Antibody Fv designs against a Bacteroidota amino acid aminotransferase

Target sequence: MKKLFILLCMTVSSFVASAQSANTFGKEINDKKAIEASALPAKMGDKTEMEAKVSGTVESVCQVKGCWMKVKLDNGETMRVMFKDYGFFVPKDIAGKTVVFEGEAQKKMVPVEHLQHYAKDAGQSKEEIAKITEPKQELTFIADGVLVK

Starting Fv, numbered sequentially along each chain: VH: QVQLQESGPGLVKPSETLSLTCTVSGYSISYVSVWGWIRQPPGKGLEWIGSIDNNGMAAYNPSLKTRVTISVDTSKNQFSLKLSSVTAADTAVYYCARLDQPFLYDSGSYTGPEDIWGQGTMVTVSS VL: QSALTQPPSASGSPGQSVTISCTGTSSDVDDMNYVSWYQQHPGKAPKLMIYEASKRASGVPDRFSGSKSGNTASLTVSGLQAEDEADYYCSSLGSNIIWVFGGGTKLTVL

In silico complex, binder last:
């Protein structure tokens, strides 16, 4: 258990006891009023940018330097979370953990040409690449801070 | 075939700003990539100056950071280097390059680098 | 004064093997998983030979191989040929997406 019931002697209901920030990266944040990652698309509606505090489960982490993480959404979808100005990173071994992160959610349209280029880099055939005819909306997040639970 | 070509003045006076452009052909500068500037003083080793990725995030050599700006012009398929307040120590061959960027890809989707360099351009800082 | 330390020179006779070391001297560059090796002939741009410590770049002969142990990466050139005479640089991706190059090693084929 990260925090004990002994915390009645402290001001923290559970998380100022982690006040050493060993599991906080970038800007110091707490887990209060975080929305679920799966709810983020609906909360954004038609907005292309929105500040948010989000909670979700990590699916995978960049194994090079921990410079991005993938957070689960609905239906097997994920959101790529990057860290502002590459100023901080997360541990590489946090897949499966719950995280809270705060920053800016972004929706952007990825053009057909970019999607085809990524498919080519992934070794897809010319026939498969030619089937990519529609742009794709991508949800991403630039985090100012991350709390790993 | 992707090609990179440096251009800019070969002679810059001390205290002025060194300004170079890298023109990219055969590849969109907006695709997933890291675009870097590397220099090499005569008879010496390689020094990374800085880079910029397709997300617009730049990183700079800490020893140069206060004097360096790297920017992208997507309409011309170019990226550029400005190095201010130059001295004779900035005399070097300047290379632009597309650098290895495994950190931009998901695990398992990276098929290896197409690490491509320009031919280099000599810049001399002299009165 | 790079945080990646290479010997300034190395040499071998044709047909022999030479190993060039690259040692990370700080926590920023002691992760050898993402070391690259570059070959540079005089007057030419560097050419990528090895990436991710041990993977050969496209078109690089298999007599070029890379390895790592602890905070040291190594480039081995076997079956030395005259055209292997060049400068060799290691590089690593540092802790803040900072690229670091080693000081370089001049390889002479005797």
């Amino acid at each position: 258990m990260k925090k004990l019931f002994i915390l009645l002697c402290m001001t923290v209901s559970s998380f100022v006891a982690s006040a050493q920030s060993a599991n906080t990266f970038g800007k110091e944040i707490n887990d209060k009023k975080a929305i679920e990652a799966s709810a983020l698309p609906a909360k954004m509606g038609d907005k292309t940018e929105m500040e948010a505090k989000v909670s979700g489960t990590v699916e995978s982490v960049c194994q090079v330097k921990g410079c991005w993480m993938k957070v689960k959404l609905d239906n097997g979808e994920t959101m790529r979370v990057m860290f502002k100005d590459y100023g901080f990173f997360v541990p590489k071994d946090i897949a499966g953990k719950t995280v809270v992160f705060e920053g800016e959610a972004q929706k952007k349209m990825v053009p057909v040409e970019h999607l085809q280029h990524y498919a080519k880099d992934a070794g897809q055939s010319k026939e498969e690449i030619a089937k990519i005819t529609e742009p794709k909306q991508e949800l991403t997040f630039i985090a100012d801070g991350v709390l790993v639970k | 075939q992707v090609q990179l070509q440096e251009s800019g003045p070969g002679l810059v006076k001390p205290s002025e700003t060194l300004s170079l452009t890298c023109t990219v052909s055969g590849y969109s500068i907006s695709y997933v990539s890291v675009w870097g500037w590397i220099r090499q003083p005569p008879g010496k080793g390689l020094e990374w100056i800085g880079s910029i990725d397709n997300n617009g995030m730049a990183a700079y050599n800490p020893s140069l950071k206060t004097r360096v700006t790297i920017s992208v012009d997507t309409s011309k398929n170019q990226f550029s280097l400005k190095l201010s307040s130059v001295t004779a120590a900035d005399t070097a061959v300047y290379y632009c390059a597309r650098l290895d960027q495994p950190f931009l890809y998901d695990s398992g989707s990276y098929t290896g680098p197409e690490d491509i360099w320009g031919q280099g351009t000599m810049v001399t800082v002299s009165s | 004064q790079s945080a990646l330390t290479q010997p300034p020179s190395a040499s071998g006779s044709p047909g022999q093997s030479v190993t060039i070391s690259c040692t990370g001297t700080s926590s920023d560059v002691d992760d050898m998983n993402y070391v690259s090796w570059y070959q540079q002939h005089p007057g030419k741009a560097p050419k990528l030979m090895i990436y991710e410590a041990s993977k050969r770049a496209s078109g690089v002969p298999d007599r070029f191989s890379g390895s790592k142990s602890g905070n040291t990466a190594s480039l081995t050139v076997s079956g030395l040929q005259a055209e292997d005479e060049a400068d060799y640089y290691c590089s690593s991706l540092g802790s803040n997406i900072i690229w670091v190059f080693g000081g370089g090693t001049k390889l002479t084929v005797l």

All structures were modelled, and whether a substitution strengthened, weakened or maintained binding was computed rather than measured.

1. Light Ser95Thr left predicted binding unchanged. This CDR-L3 serine only grazed target Phe89, and threonine did the same, its extra methyl group adding no real contact. The starting design remained the baseline.

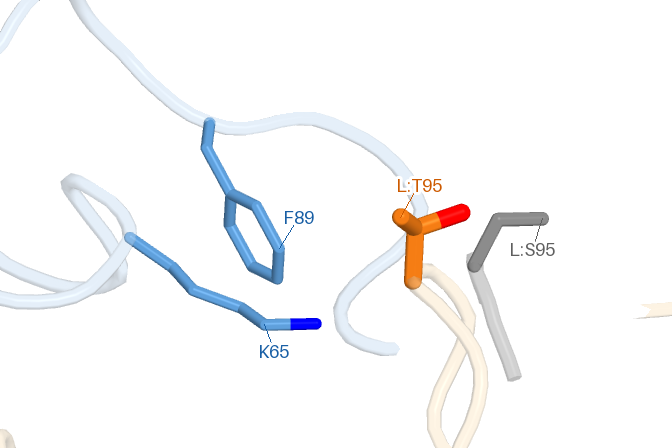
Light Ser95Thr near target Lys65 and Phe89, with the old binder laid onto the new pose, the old side chain gray, the new one orange and target residues blue. Here and below, any dashes link polar atoms that lie close in one sampled model; the text counts only contacts that most of the models share.

2. Heavy Tyr31Glu, heavy Ser107Arg and light Asp31Phe together had a neutral predicted effect. In CDR-H1, Tyr31 had rested against target His114 and His117; glutamate met His114 and Tyr118 and hydrogen-bonded to His117. Heavy Arg107 found no steady partner, while light Phe31 settled against target Val64 and Lys65. The pose shifted and heavy Tyr27 lost target His117, so gains and losses may have cancelled. None was kept.

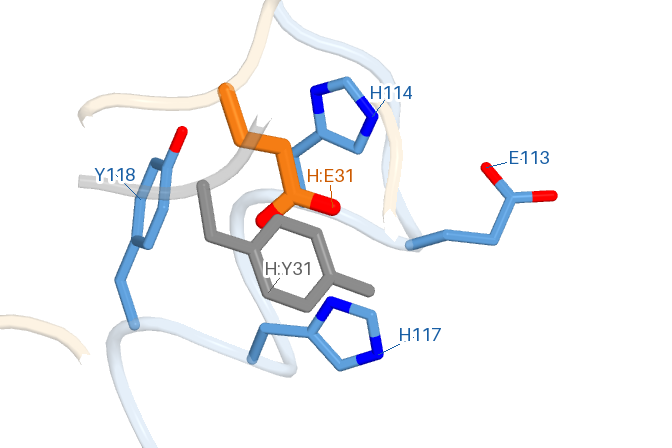
Heavy Tyr31Glu with target Glu113, His114, His117 and Tyr118.

3. With heavy Asn55Tyr, the Fv was expected to be a stronger binder. The CDR-H2 asparagine had only brushed target Met82 and Lys108, whereas tyrosine lay against Arg80, Met82 and Thr140 on the target's strands. A broad ring suits methionine and the flat end of arginine, which probably outweighed losses elsewhere, including the salt bridge from heavy Asp106 to target Arg80. This became the baseline.

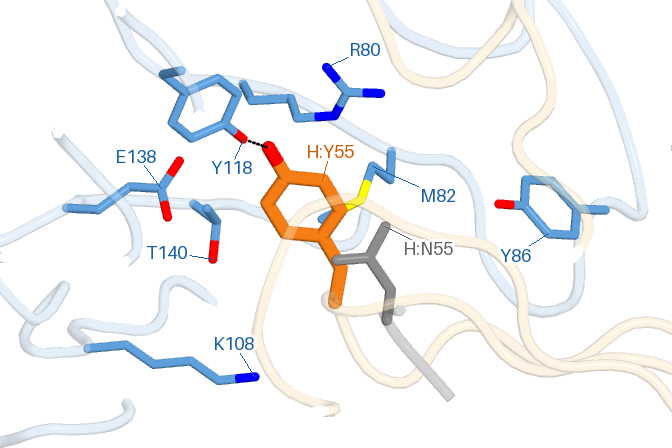
Heavy Asn55Tyr among target residues including Arg80, Met82 and Thr140.

4. Predicted binding was unchanged by heavy Asn54His. This CDR-H2 position went from having no stable contact to making a backbone hydrogen bond with target Lys108. Heavy Tyr31 also gained hydrogen bonds to the target helix, while heavy Tyr27 stopped resting on target His117. The rearrangement brought no net advantage, and Asn54 stayed.

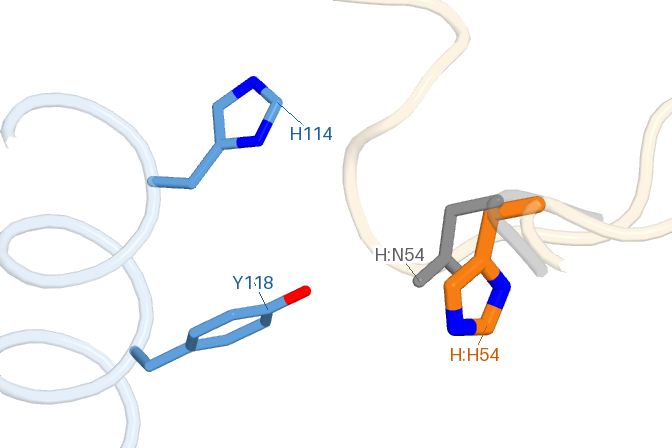
Heavy Asn54His with target His114 and Tyr118.

5. Heavy Tyr55Gln was expected to hurt badly. Glutamine still reached target Met82 but gave up Arg80 and Thr140. A narrow, flexible amide apparently could not cover the surface that the ring had, so the baseline kept its tyrosine.

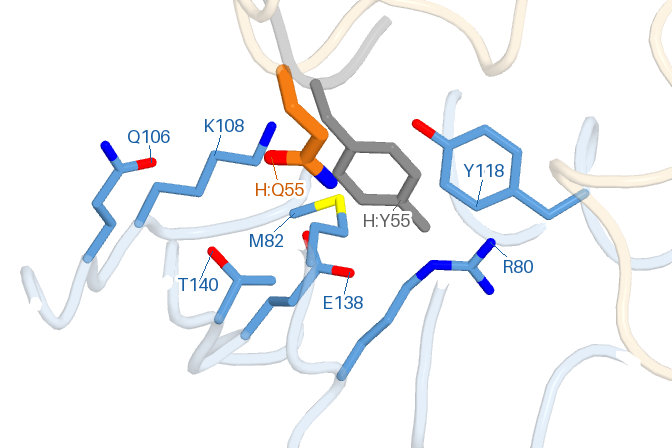
Heavy Tyr55Gln among target residues including Arg80, Met82 and Thr140.

6. Heavy Tyr110Arg made no appreciable difference to predicted binding. Neither residue at this CDR-H3 position held a steady contact with the target, which probably explained why a ring could be traded for a positive charge so freely. The baseline stood.

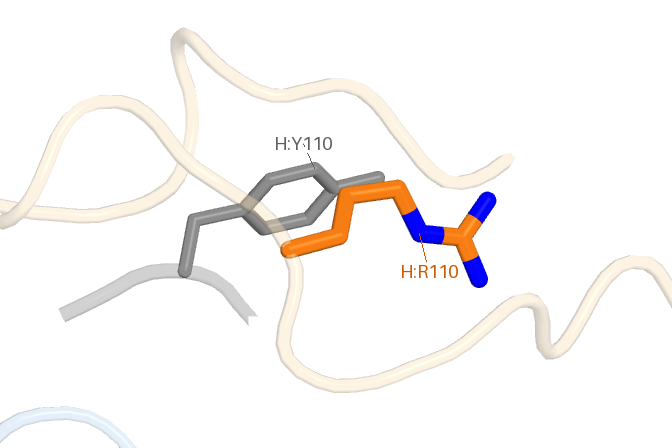
Heavy Tyr110Arg, with no target residue close enough to be drawn.

7. For heavy Leu104Asn, the predicted effect was strongly negative, and it was dropped. Leu104 in CDR-H3 had made a backbone hydrogen bond to target Arg80. The variant could not be placed on the target with confidence, so its contacts offered no explanation. Asparagine has the same backbone groups, so leucine's hydrophobic bulk or its influence on loop shape may have been what mattered.

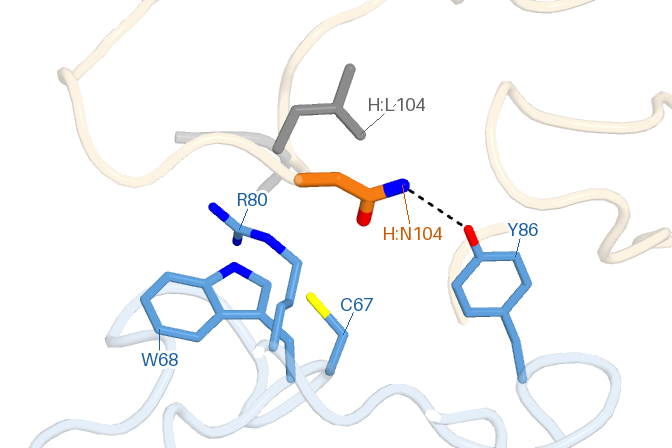
Heavy Leu104Asn with target Cys67, Trp68, Arg80 and Tyr86.

8. Light Ser95Ile was expected neither to help nor to hurt. Serine had skimmed target Lys65 and Phe89, and isoleucine skimmed only Lys65. The larger hydrophobic side chain seemed to find nothing to bury itself against, and it was not kept.

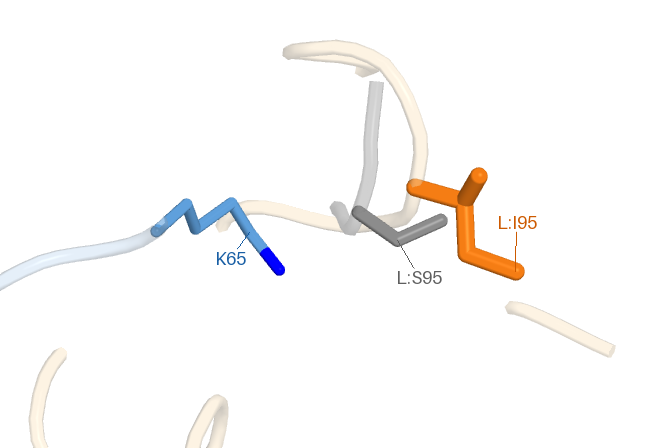
Light Ser95Ile beside target Lys65.

9. Heavy Ser30Ala, Asp53Phe and Pro102Phe together sharply reduced predicted binding. Ala30 lost a faint contact with target His114. In CDR-H2, Phe53 leaned on target Tyr86 but could not supply the aspartate's hydrogen bond, and in CDR-H3, Phe102 met target Val64 as proline had. Heavy Tyr55 also moved off target Arg80 toward Lys108 and Glu138. Two new rings, or the loss of proline's rigidity, may have disturbed the fit, but no single cause could be isolated. All were discarded.

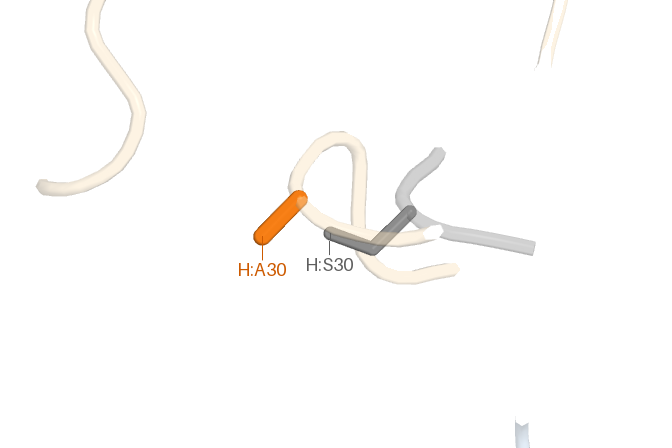
Heavy Ser30Ala, with no target residue near enough to be shown.

10. The design with heavy Val32Asn, heavy Tyr55Gly and light Ile98Arg was expected to be a much weaker binder. Heavy Asn32 lay against target Tyr118 as valine had, and light position 98 had no steady contact either way. Glycine lost everything Tyr55 had covered, making it the likeliest cause in view of design 5. Heavy Asp106 regained its salt bridge to target Arg80, but that did not compensate, and the baseline held.

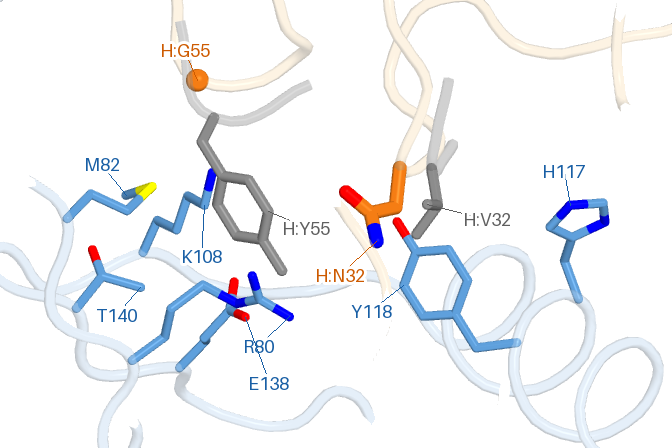
Heavy Tyr55Gly and Val32Asn with target residues including Arg80, Met82, Tyr118 and Thr140.

11. Predicted binding fell steeply with heavy Asp106Pro. The CDR-H3 aspartate had formed a salt bridge with target Lys70, while proline only grazed Trp68, Lys70 and Arg80. Heavy Tyr55 also slipped off target Arg80. Removing an acid beside two basic residues was probably costly, and proline may have strained the loop as well. Asp106 was retained.

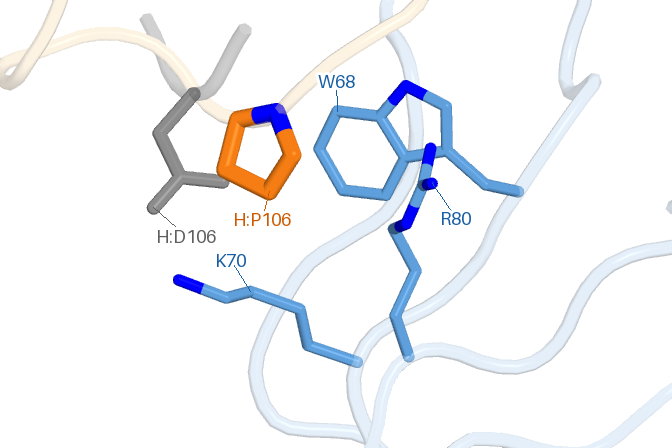
Heavy Asp106Pro with target Trp68, Lys70 and Arg80.

12. Heavy Tyr31Lys, Tyr55Glu and Pro102Met had a large negative predicted effect. Lys31 kept the contacts with target His114 and His117, and Met102 kept Val64. Glu55 held Met82 and formed a salt bridge with Lys108, but it lost Arg80 and Thr140 and sat near the like-charged Glu138. Losing the ring was again a plausible cause, though the other substitutions could have contributed. None was carried forward.

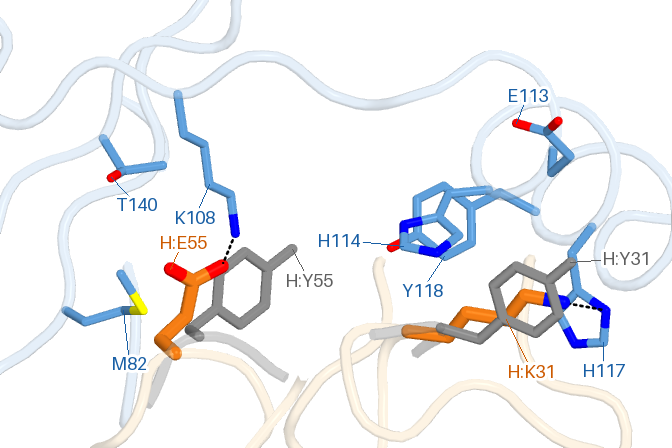
Heavy Tyr55Glu and Tyr31Lys with target residues including Met82, Lys108, His114 and His117.

13. With light Ser95Val, predicted binding stayed level. Valine lacked even serine's glancing contacts with target Lys65 and Phe89. As with threonine and isoleucine, the position appeared too peripheral to matter, and serine remained.

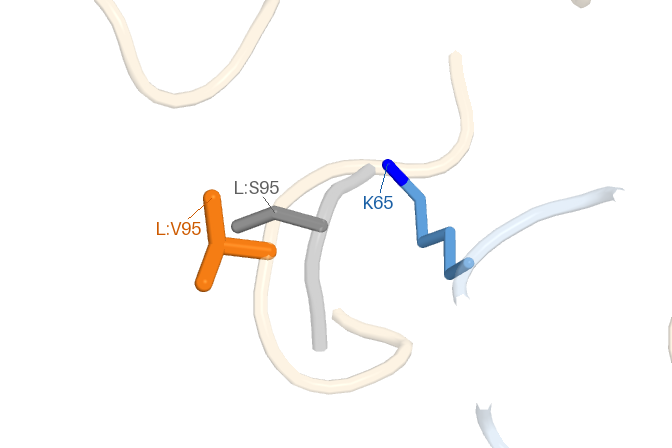
Light Ser95Val near target Lys65.

14. Heavy Val32Asn, Tyr110Arg and Thr111Arg together improved predicted binding. Asn32 still rested on target Tyr118, Arg110 had no stable partner, and Arg111 only brushed target Asp121, as threonine had. Elsewhere, heavy Ala59 came against target Tyr86, while hydrogen bonds from heavy Asp53 to Tyr86 and from light Leu93 to target Lys65 disappeared. These contacts did not explain the gain. Tyr110Arg alone had been neutral, but the other two were never tested singly. All three entered the baseline.

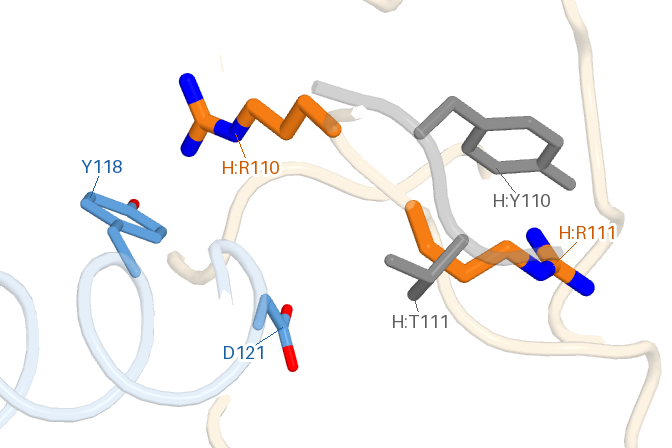
Heavy Thr111Arg and Tyr110Arg with target Tyr118 and Asp121.

15. The predicted effect of heavy Asn54Arg was positive. Asparagine had made only fleeting contact with target Lys108. Arginine made a backbone hydrogen bond to it, lay against and hydrogen-bonded to target Tyr118, and formed a salt bridge with target Glu138. Histidine had made a similar backbone bond without benefit, so arginine's reach and charge probably mattered more. The gain came despite the nearby positive charge of Lys108 and the loss of heavy Leu104's hydrogen bond to target Arg80. This became the baseline.

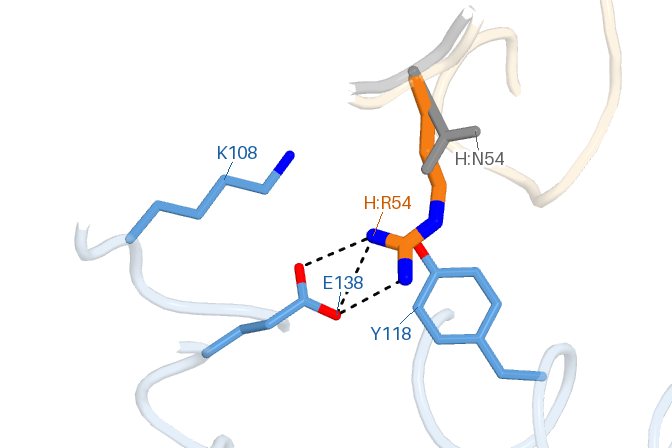
Heavy Asn54Arg with target Lys108, Tyr118 and Glu138.

16. Heavy Tyr55Leu greatly reduced predicted binding. Like glutamine, leucine held target Met82 but missed Arg80 and Thr140. Heavy Arg111 also lost a hydrogen bond it had by then formed to the backbone of target Ala122. Hydrophobicity alone seemed insufficient without the ring's length and flat face, so Tyr55 stayed.

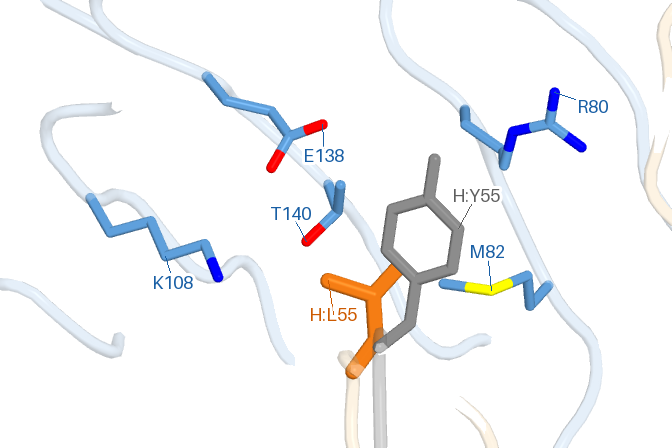
Heavy Tyr55Leu with target Arg80, Met82, Lys108, Glu138 and Thr140.

17. Heavy Arg54Ile, heavy Asp106Ala and light Tyr34Asp were together expected to hurt severely. Ile54 gave up target Tyr118 and Glu138, and Ala106 lost the Lys70 salt bridge and most of its contact with Trp68. In CDR-L1, Asp34 kept target Val64 and added a salt bridge to Lys65. That new pair apparently could not replace the two removed, although the individual effects were not separable. The baseline was left as it was.

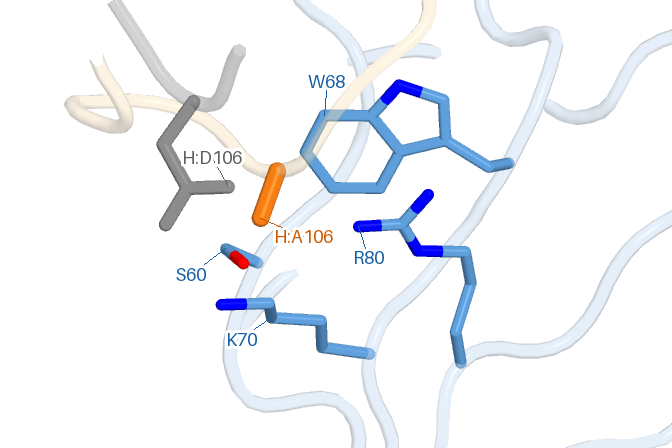
Heavy Asp106Ala with target Ser60, Trp68, Lys70 and Arg80.

The best overall was design 15, carrying heavy Val32Asn, Asn54Arg, Asn55Tyr, Tyr110Arg and Thr111Arg. It was expected to be a far stronger binder than the starting Fv, and its interface was modelled with confidence.

Final sequence: VH: QVQLQESGPGLVKPSETLSLTCTVSGYSISYNSVWGWIRQPPGKGLEWIGSIDRYGMAAYNPSLKTRVTISVDTSKNQFSLKLSSVTAADTAVYYCARLDQPFLYDSGSRRGPEDIWGQGTMVTVSS VL: QSALTQPPSASGSPGQSVTISCTGTSSDVDDMNYVSWYQQHPGKAPKLMIYEASKRASGVPDRFSGSKSGNTASLTVSGLQAEDEADYYCSSLGSNIIWVFGGGTKLTVL

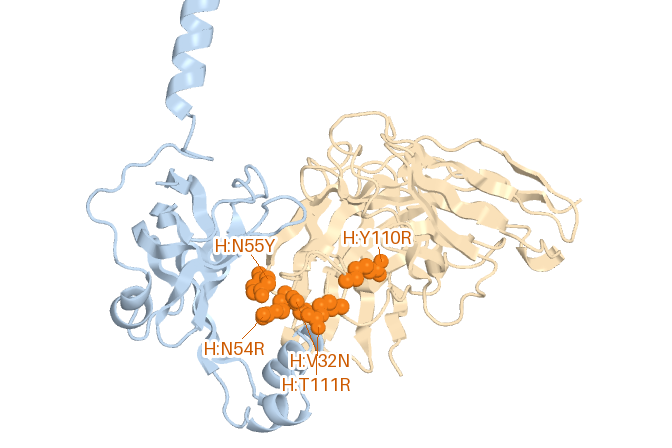
The whole final complex, with the target pale blue, the binder pale orange and side chains that differ from the start as orange spheres.

The predictions favored a broad aromatic side chain at heavy 55 to cover target Arg80, Met82 and Thr140, although tyrosine was the only ring tested there. Beside it, they favored a long, positive residue at heavy 54 that reached target Tyr118 and Glu138. In CDR-H3, they favored keeping leucine at heavy 104 and an acid at heavy 106, facing target Lys70. Heavy Asn32, Arg110 and Arg111 were supported only as a group.

The rest of the modelled interface relied largely on aromatic and hydrophobic residues, mostly untested on their own. Heavy Tyr27 and Tyr31 lay along the target helix around His117, heavy Phe103 and light Tyr34 covered the loop at target Val64, and heavy Met57 and light Ile97 met target Tyr86.

The predictions argued against smaller, non-aromatic residues at heavy 55, asparagine at heavy 104 and loss of the charge at heavy 106. New salt bridges did not rescue designs that gave up the main contacts, and varying light 95 at the rim brought no predicted gain.